Nanobody variants against putative cytochrome P460

The target is a putative cytochrome P460 from bacteria.

Target sequence: MKNTSTAALLLAAAAFTTATTLNAETKAAKPVHGEYKDWLTLSVSHRLDKHLVRSILGNDVAIKAARAGNTNPWPDGTIFAKVGWKEKTHPNWPQAVVPGEFAGAEAMVKDSKKFAETGGWGFGHWEGDKLVMNDKEKSATCFACHTPMKDNDYVYTVPVLQ

Starting nanobody, numbered sequentially rather than by an antibody scheme: QLQLVESGGGLVQPGGSLRLSCAASGFTLSKNLMAWVRQPHGKGLEYIATIGGSGDFTWYSDSVKGRFTISRDNAKNTLYLQMNSLKPEDTAMYYCARLEDDEFGGIRLYKGQGTQVTVSS

Structure prediction before any mutation:
């Protein structure tokens, strides 16, 4: 009875996993966070000079804009989350570079009126779930690194969503 | 070896002008984000002017905007700060700095020994 065992096994497996994941339980405890961790990936990159593996996530505005090709300029309300890890070699697959130690999460926020002095982009970072925006001096310093991309709305990210 | 050597400081009266120079060696100045920072006696560092690697972007703090001009000479690998309409509040040690984006670790600042500017009547 080959077909019946499949359904039963799936249910049993689900029960085992849910018993542990329901656990879920456990936290009030869905974290009350800024939700960038649930955002879709716009792109990935490897910074060879800094030994970082990075994921670029986008909020709903960013994802919609990328899918529509409306990225030069990016619309107001676009938020990128750049999430980084120190690179490491996979211990059992030495040809693979994989994420190691968490390095942080940085933000770019498009608001063409509020951030006019920096190309319409604000710069910040996440402290846990809280988005913390840089002051004007630090934002100008961050922006200077993006000025080579003026003709691409100051964005290095190459969207890969389709 | 990365080195930054500031010069051109001195004593000047209010309303006067000075031009600071910063000779860079061990790296190509025009390929790096550069700044002038200052430290008044007993106070922290203040970023006062920044110039991007391409040279198309400059930034000035509100305290110096309109009075100071950052520039560079790529042939001499030298950064400049033209300071006009100097005020007693501009009295500080002035440092040339290379800024490096240490990504996630913040902005790292490599500065020279500085040159003293004193604005006094």
């Amino acid at each position: 009875m080959k077909n019946t065992s499949t359904a039963a096994l799936l249910l049993a497996a689900a029960a085992f996993t849910t018993a542990t994941t329901l656990n879920a339980e456990t936290k009030a405890a869905k974290p009350v966070h800024g939700e960038y961790k649930d955002w879709l990936t716009l792109s990935v990159s490897h910074r060879l000079d800094k030994h970082l593996v990075r994921s670029i996530l986008g909020n709903d505005v960013a994802i919609k804009a990328a899918r529509a090709g409306n990225t030069n300029p990016w619309p107001d309300g676009t938020i990128f989350a750049k999430v980084g890890w120190k690179e490491k070699t996979h211990p059992n697959w030495p040809q693979a570079v994989v994420p190691g130690e968490f390095a942080g999460a940085e933000a770019m926020v498009k608001d063409s009126k509020k951030f006019a002095e920096t190309g319409g982009w604000g710069f910040g970072h996440w402290e846990g779930d809280k988005l913390v925006m840089n002051d004007k001096e630090k934002s100008a310093t961050c922006f200077a690194c993006h000025t080579p991309m003026k003709d691409n709305d100051y964005v290095y990210t190459v969207p890969v969503l389709q | 070896q990365l080195q930054l050597v500031e010069s051109g400081g001195g004593l000047v009266q209010p309303g006067g002008s000075l031009r600071l120079s910063c000779a860079a060696s061990g790296f190509t100045l025009s390929k790096n984000l550069m700044a002038w920072v200052r430290q008044p006696h007993g106070k922290g560092l203040e970023y006062i002017a920044t110039i991007g690697g391409s040279g198309d972007f400059t930034w000035y703090s509100d305290s110096v905007k309109g009075r100071f001009t950052i520039s560079r000479d790529n042939a001499k690998n030298t950064l400049y700060l033209q300071m006009n309409s100097l005020k007693p509040e501009d009295t500080a040690m002035y440092y040339c700095a290379r800024l490096e984006d240490d990504e996630f670790g913040g902005i790292r600042l490599y500065k020279g020994q500085g040159t003293q500017v004193t604005v006094s009547s």

All structures and outcomes here are computed, not measured.

Checked Gly53Phe in silico; it looks like a binding upgrade. The starting nanobody has no reliable placement on the target, whereas this variant rests its new ring against target Cys145 and Pro148. A large nonpolar side chain probably supplies an anchor that glycine cannot. The variant becomes the baseline.

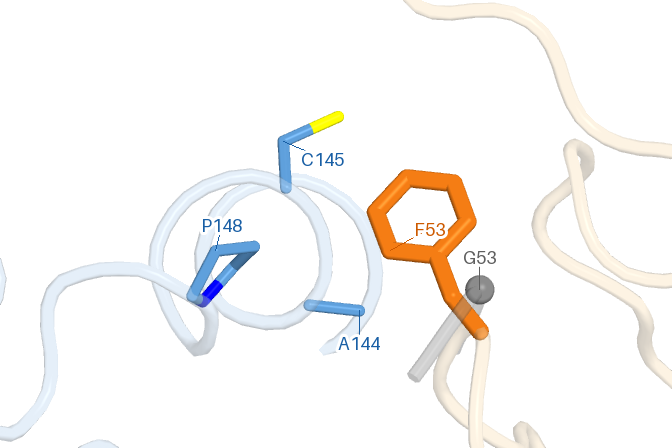
Gly53Phe beside target Ala144, Cys145 and Pro148, with the old residue in gray, the new in orange and the target's in blue. In every panel, a dashed line is a polar contact in that particular model; the discussion ignores those that don't recur across predictions.

Per the prediction, Glu103Pro appears to compromise binding severely. In the baseline, binder Glu103 forms salt bridges with target Arg47, Arg54 and Lys82; with proline, the docking becomes uncertain. Proline offers this basic cluster no charge and may also distort the loop. The baseline stands.

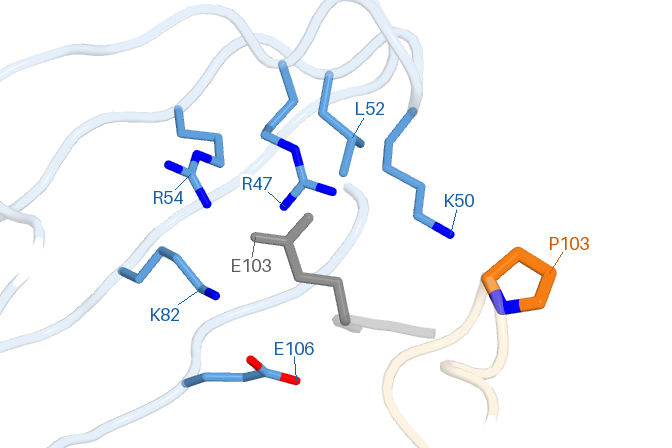
Glu103Pro laid onto the baseline pose, near target Arg47, Arg54 and Lys82.

For Trp59Asp, the predicted affinity flag is down. Binder Trp59 lies against target Glu137 and Ala140, and the variant finds no dependable pose. Aspartate gives up a broad packing surface and would bring a negative charge near Glu137; either could hurt. Trp59 stays.

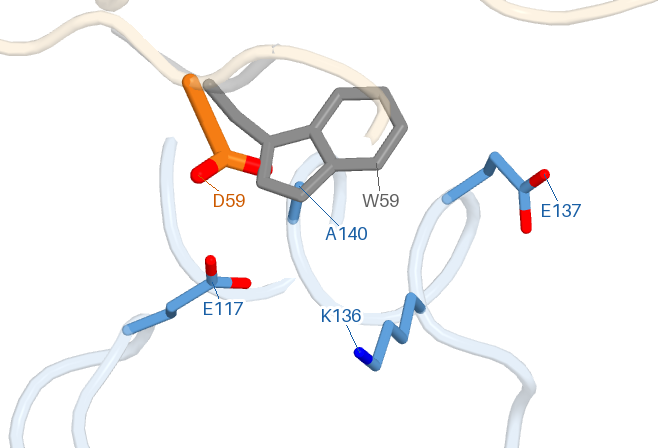
Trp59Asp laid onto the baseline pose, near target Lys136, Glu137 and Ala140.

Checked Glu103Tyr in silico; it looks like a major downgrade. The complex is no longer modelled with confidence. Tyrosine can hydrogen bond but cannot replace the salt bridges to target Arg47, Arg54 and Lys82. Together with the proline result, this suggests that the charge matters, and Glu103 stays.

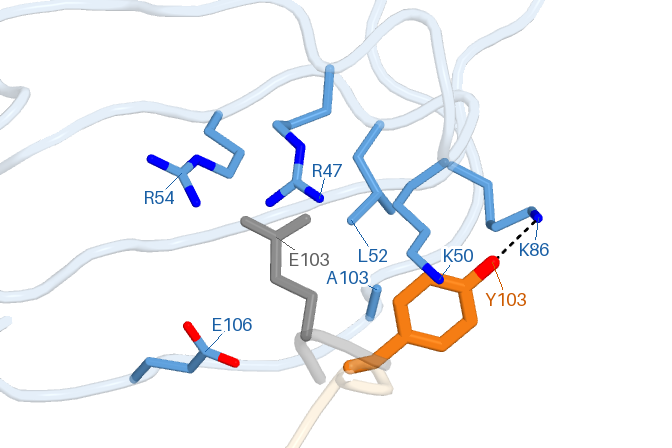
Glu103Tyr with target Arg47, Lys50, Leu52 and Arg54.

Per the calculation, Phe104Val appears to weaken binding sharply. Binder Phe104 sits against target Leu52, Lys82, Gly84 and the strand from Ala103 to Glu106. The glycines and alanines there likely leave room for a flat ring, which short, branched valine cannot fill. The variant has no settled placement and is dropped.

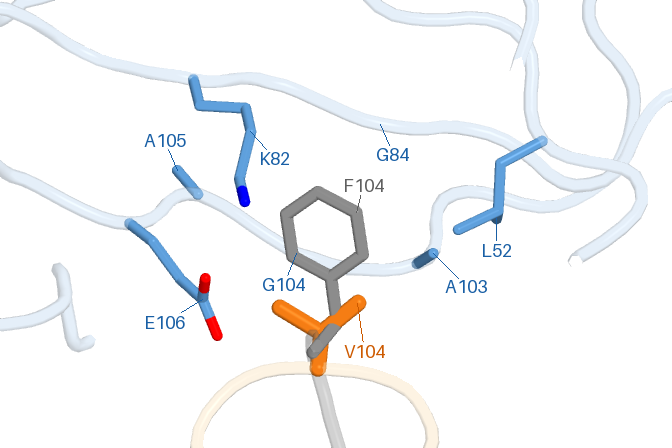
Phe104Val laid onto the baseline pose, near target Leu52, Lys82, Gly84 and Ala103 to Glu106.

Asp101Gly is flagged down for predicted affinity. Binder Asp101 lies near the like-charged target Glu106, so removing it might seem helpful, yet the docking turns uncertain. The contacts do not explain this, though added loop flexibility is a possibility. The baseline is unchanged.

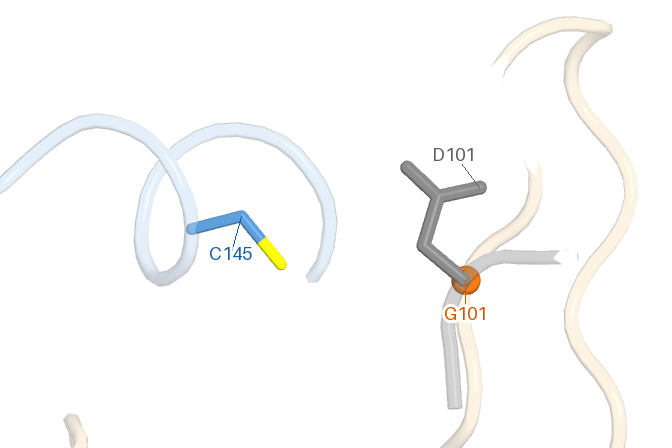
Asp101Gly with target Cys145.

Checked Phe104Tyr in silico; it looks like a downgrade, though a smaller one than valine. No reliable pose emerges. Keeping the ring may preserve some fit, but the snug site around target Leu52, Gly84 and Gly104 may lack room or a partner for the hydroxyl. Binder Phe104 stays.

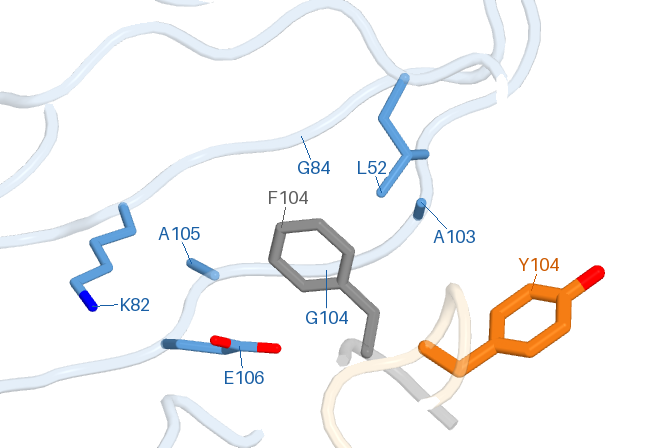
Phe104Tyr with target Leu52, Lys82, Gly84 and Ala103 to Glu106.

Per the prediction, Trp59His appears roughly neutral. Where tryptophan meets target Glu137 and Ala140, histidine instead meets Phe143, Thr147, Lys150 and Tyr154, hydrogen bonding to the last. Binder Glu103 also stops packing against target Lys82. The gains and losses plausibly cancel, and the substitution is not carried forward.

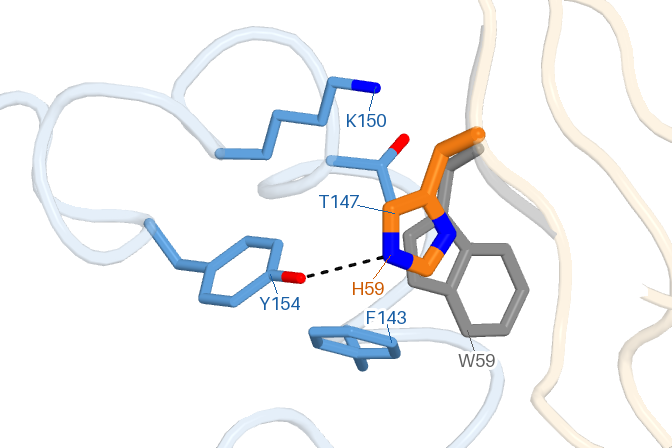
Trp59His with target Phe143, Thr147, Lys150 and Tyr154, the old binder laid onto the new pose.

For Phe104Asn, the predicted affinity flag is far down. The variant cannot be placed with confidence. A small polar amide is probably a poor replacement for the ring against target Leu52 and the neighbouring strands, since it covers less surface and is costly to bury. The baseline holds.

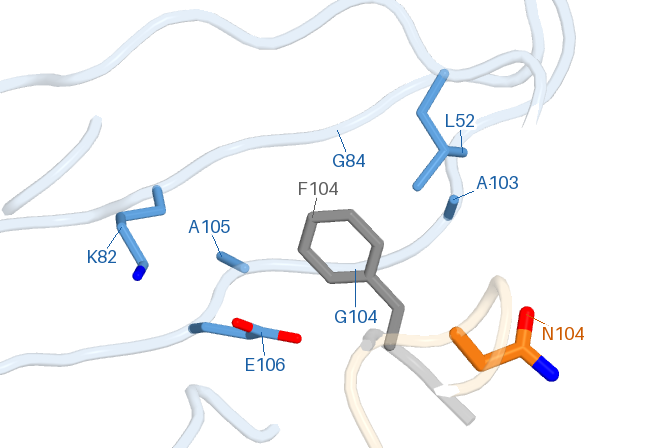
Phe104Asn with target Leu52, Lys82, Gly84 and Ala103 to Glu106.

Checked Phe53Leu/Phe104Tyr in silico; the pair looks like a large downgrade. It alters both the ring on target Cys145 and Pro148 and the ring beside target Leu52, leaving no trustworthy pose. The drop exceeds that of Phe104Tyr alone, which suggests that leucine is an inadequate stand-in at binder position 53, at least in this combination. Neither is kept.

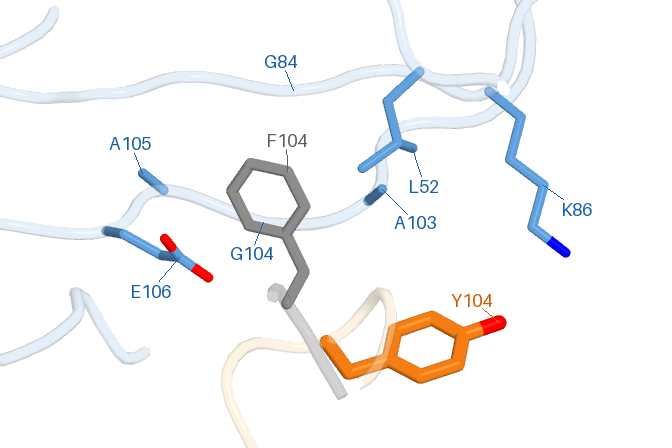
Phe104Tyr in the double variant, with target Leu52, Gly84, Lys86 and Ala103 to Glu106.

Per the calculation, Gly52Asp appears to boost binding greatly. Glycine only grazes target Ala144, while aspartate rests on Pro148 in a shifted pose. Binder Leu33 moves from target Ala144 to Pro148, binder Tyr47 trades target Glu137 for Ala140 and Thr141, and binder Phe53 leaves Pro148. Asp52 shows no salt bridge to the target, so the gain may come from this reseating rather than from charge pairing. The baseline is now Gly52Asp/Gly53Phe.

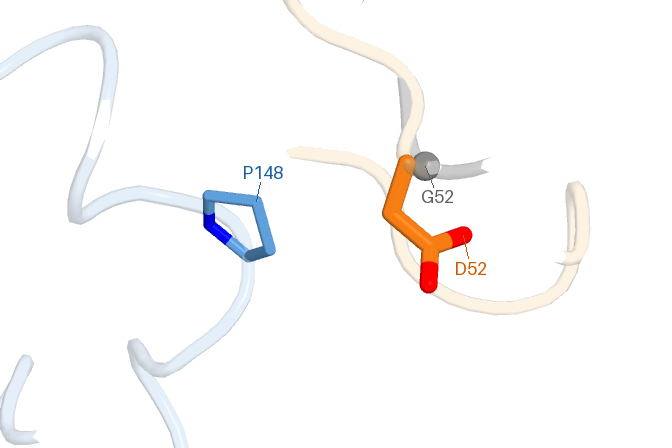
Gly52Asp with target Pro148, the old binder laid onto the new pose.

Trp59Glu/Glu103Tyr is flagged sharply down for predicted affinity. In this baseline, binder Trp59 lies against target Phe143, Thr147 and Lys150, and binder Glu103 still bridges to target Arg47, Arg54 and Lys82. The variant has no dependable placement. Glu103Tyr alone is very damaging in the earlier baseline and could account for the loss, so the share of Trp59Glu is unknown. Both are dropped.

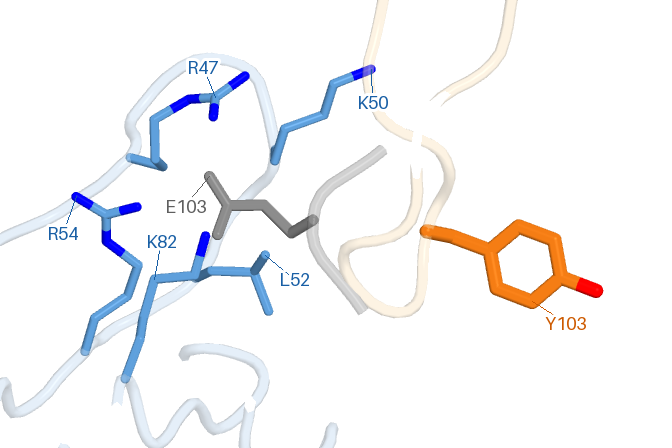
Glu103Tyr in the double variant, laid onto the baseline pose near target Arg47, Arg54 and Lys82.

Checked Leu33Val/Asp101Tyr in silico; it looks like an upgrade. Binder Asp101 by now has a salt bridge and a backbone hydrogen bond to target Arg47. Tyrosine exchanges these for a hydrogen bond to target Glu106 and packing against Glu106 and Cys142; a neutral donor plausibly suits that acidic neighbour. Binder residue 33 keeps target Cys145 but swaps Pro148 for Ala144.

The pose shifts again. Binder Asp52 gains contact with target Ala144 and a hydrogen bond to Thr147, while binder Tyr47 returns to target Glu137, giving up Ala140 and both its packing and its hydrogen bond with Thr141. Neither substitution can be credited alone, and both enter the baseline.

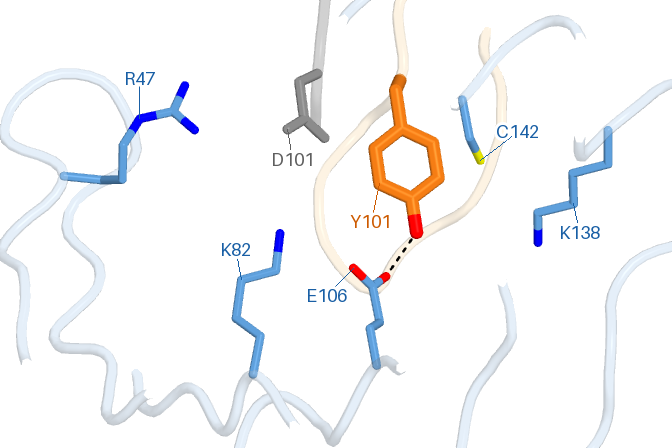
Asp101Tyr in the double variant, with target Arg47, Glu106 and Cys142.

Per the prediction, Arg108Ser appears to make little difference to binding. Neither residue holds a lasting contact with the target, which probably explains the tolerance. Binder Val33 loses its contact with target Cys145 at no evident cost. The baseline keeps Arg108.

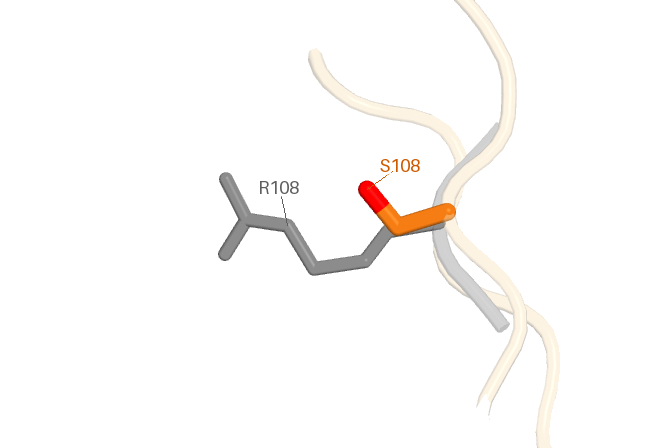
Arg108Ser, with no target residue close enough to draw.

For Phe104Thr/Ile107Tyr, the predicted affinity flag is down. Threonine merely brushes target Ala103, losing the ring's broad packing and the backbone hydrogen bond to target Glu106. Binder Ile107 lies against target Lys138 and Thr141, whereas tyrosine finds no stable partner. Salt bridges also vanish from binder Glu103 to target Arg47 and Arg54, and from binder Lys65 to target Glu117. A new backbone hydrogen bond between binder Tyr101 and target Lys50 apparently does not compensate. Earlier variants make position 104 a suspect, but the effects are not separated. Neither substitution is kept.

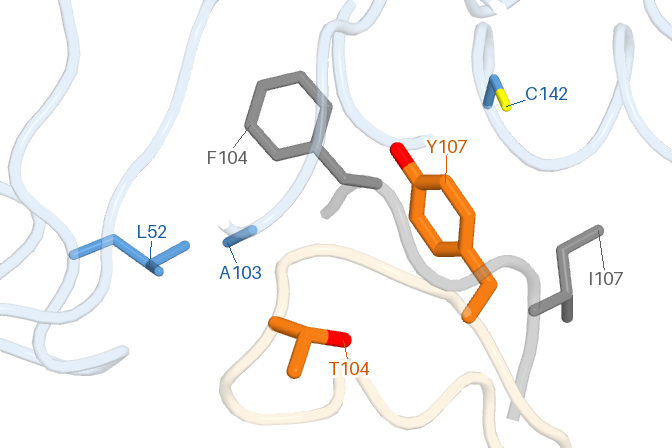
Phe104Thr/Ile107Tyr with target Leu52, Ala103 and Cys142, the old binder laid onto the new pose.

The best design is Leu33Val/Gly52Asp/Gly53Phe/Asp101Tyr. It is predicted to bind far better than the start, and its interface is modelled with confidence.

Final sequence: QLQLVESGGGLVQPGGSLRLSCAASGFTLSKNVMAWVRQPHGKGLEYIATIDFSGDFTWYSDSVKGRFTISRDNAKNTLYLQMNSLKPEDTAMYYCARLEYDEFGGIRLYKGQGTQVTVSS

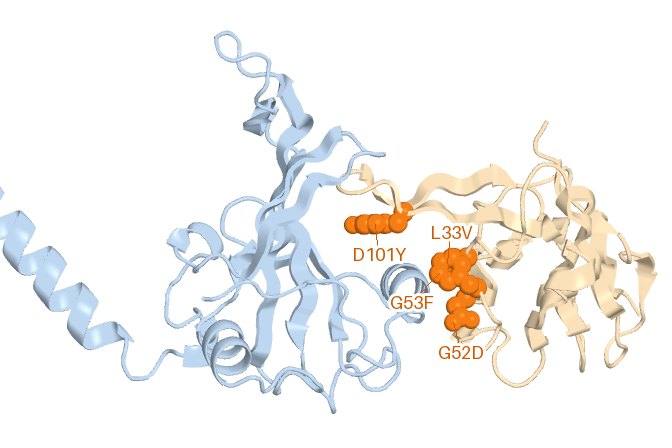
The whole final complex, target in pale blue and binder in pale orange, with the side chains that differ from the start as orange spheres.

The predictions favor a binder that engages both the target's strands and its helical surface. On the strands, they want a negative charge at binder position 103, facing target Arg47, Arg54 and Lys82, and a plain phenyl ring at binder position 104 over the glycine-rich patch. Binder Tyr101, which hydrogen bonds to target Glu106, is favored jointly with Val33.

On the helical surface, the predictions favor binder Phe53 against target Cys145 and Pro148, and binder Asp52 beside target Ala144 and Thr147. Binder position 59 appears to want a ring, with tryptophan and histidine about equal. Binder Tyr47, Phe57, Leu99 and Ile107 add packing and Lys65 adds a salt bridge, though none is tested alone.

The changes predicted to hurt, and so to avoid in the binder, are removing the charge at 103, making 104 smaller or more polar, and placing aspartate at 59 or glycine at 101.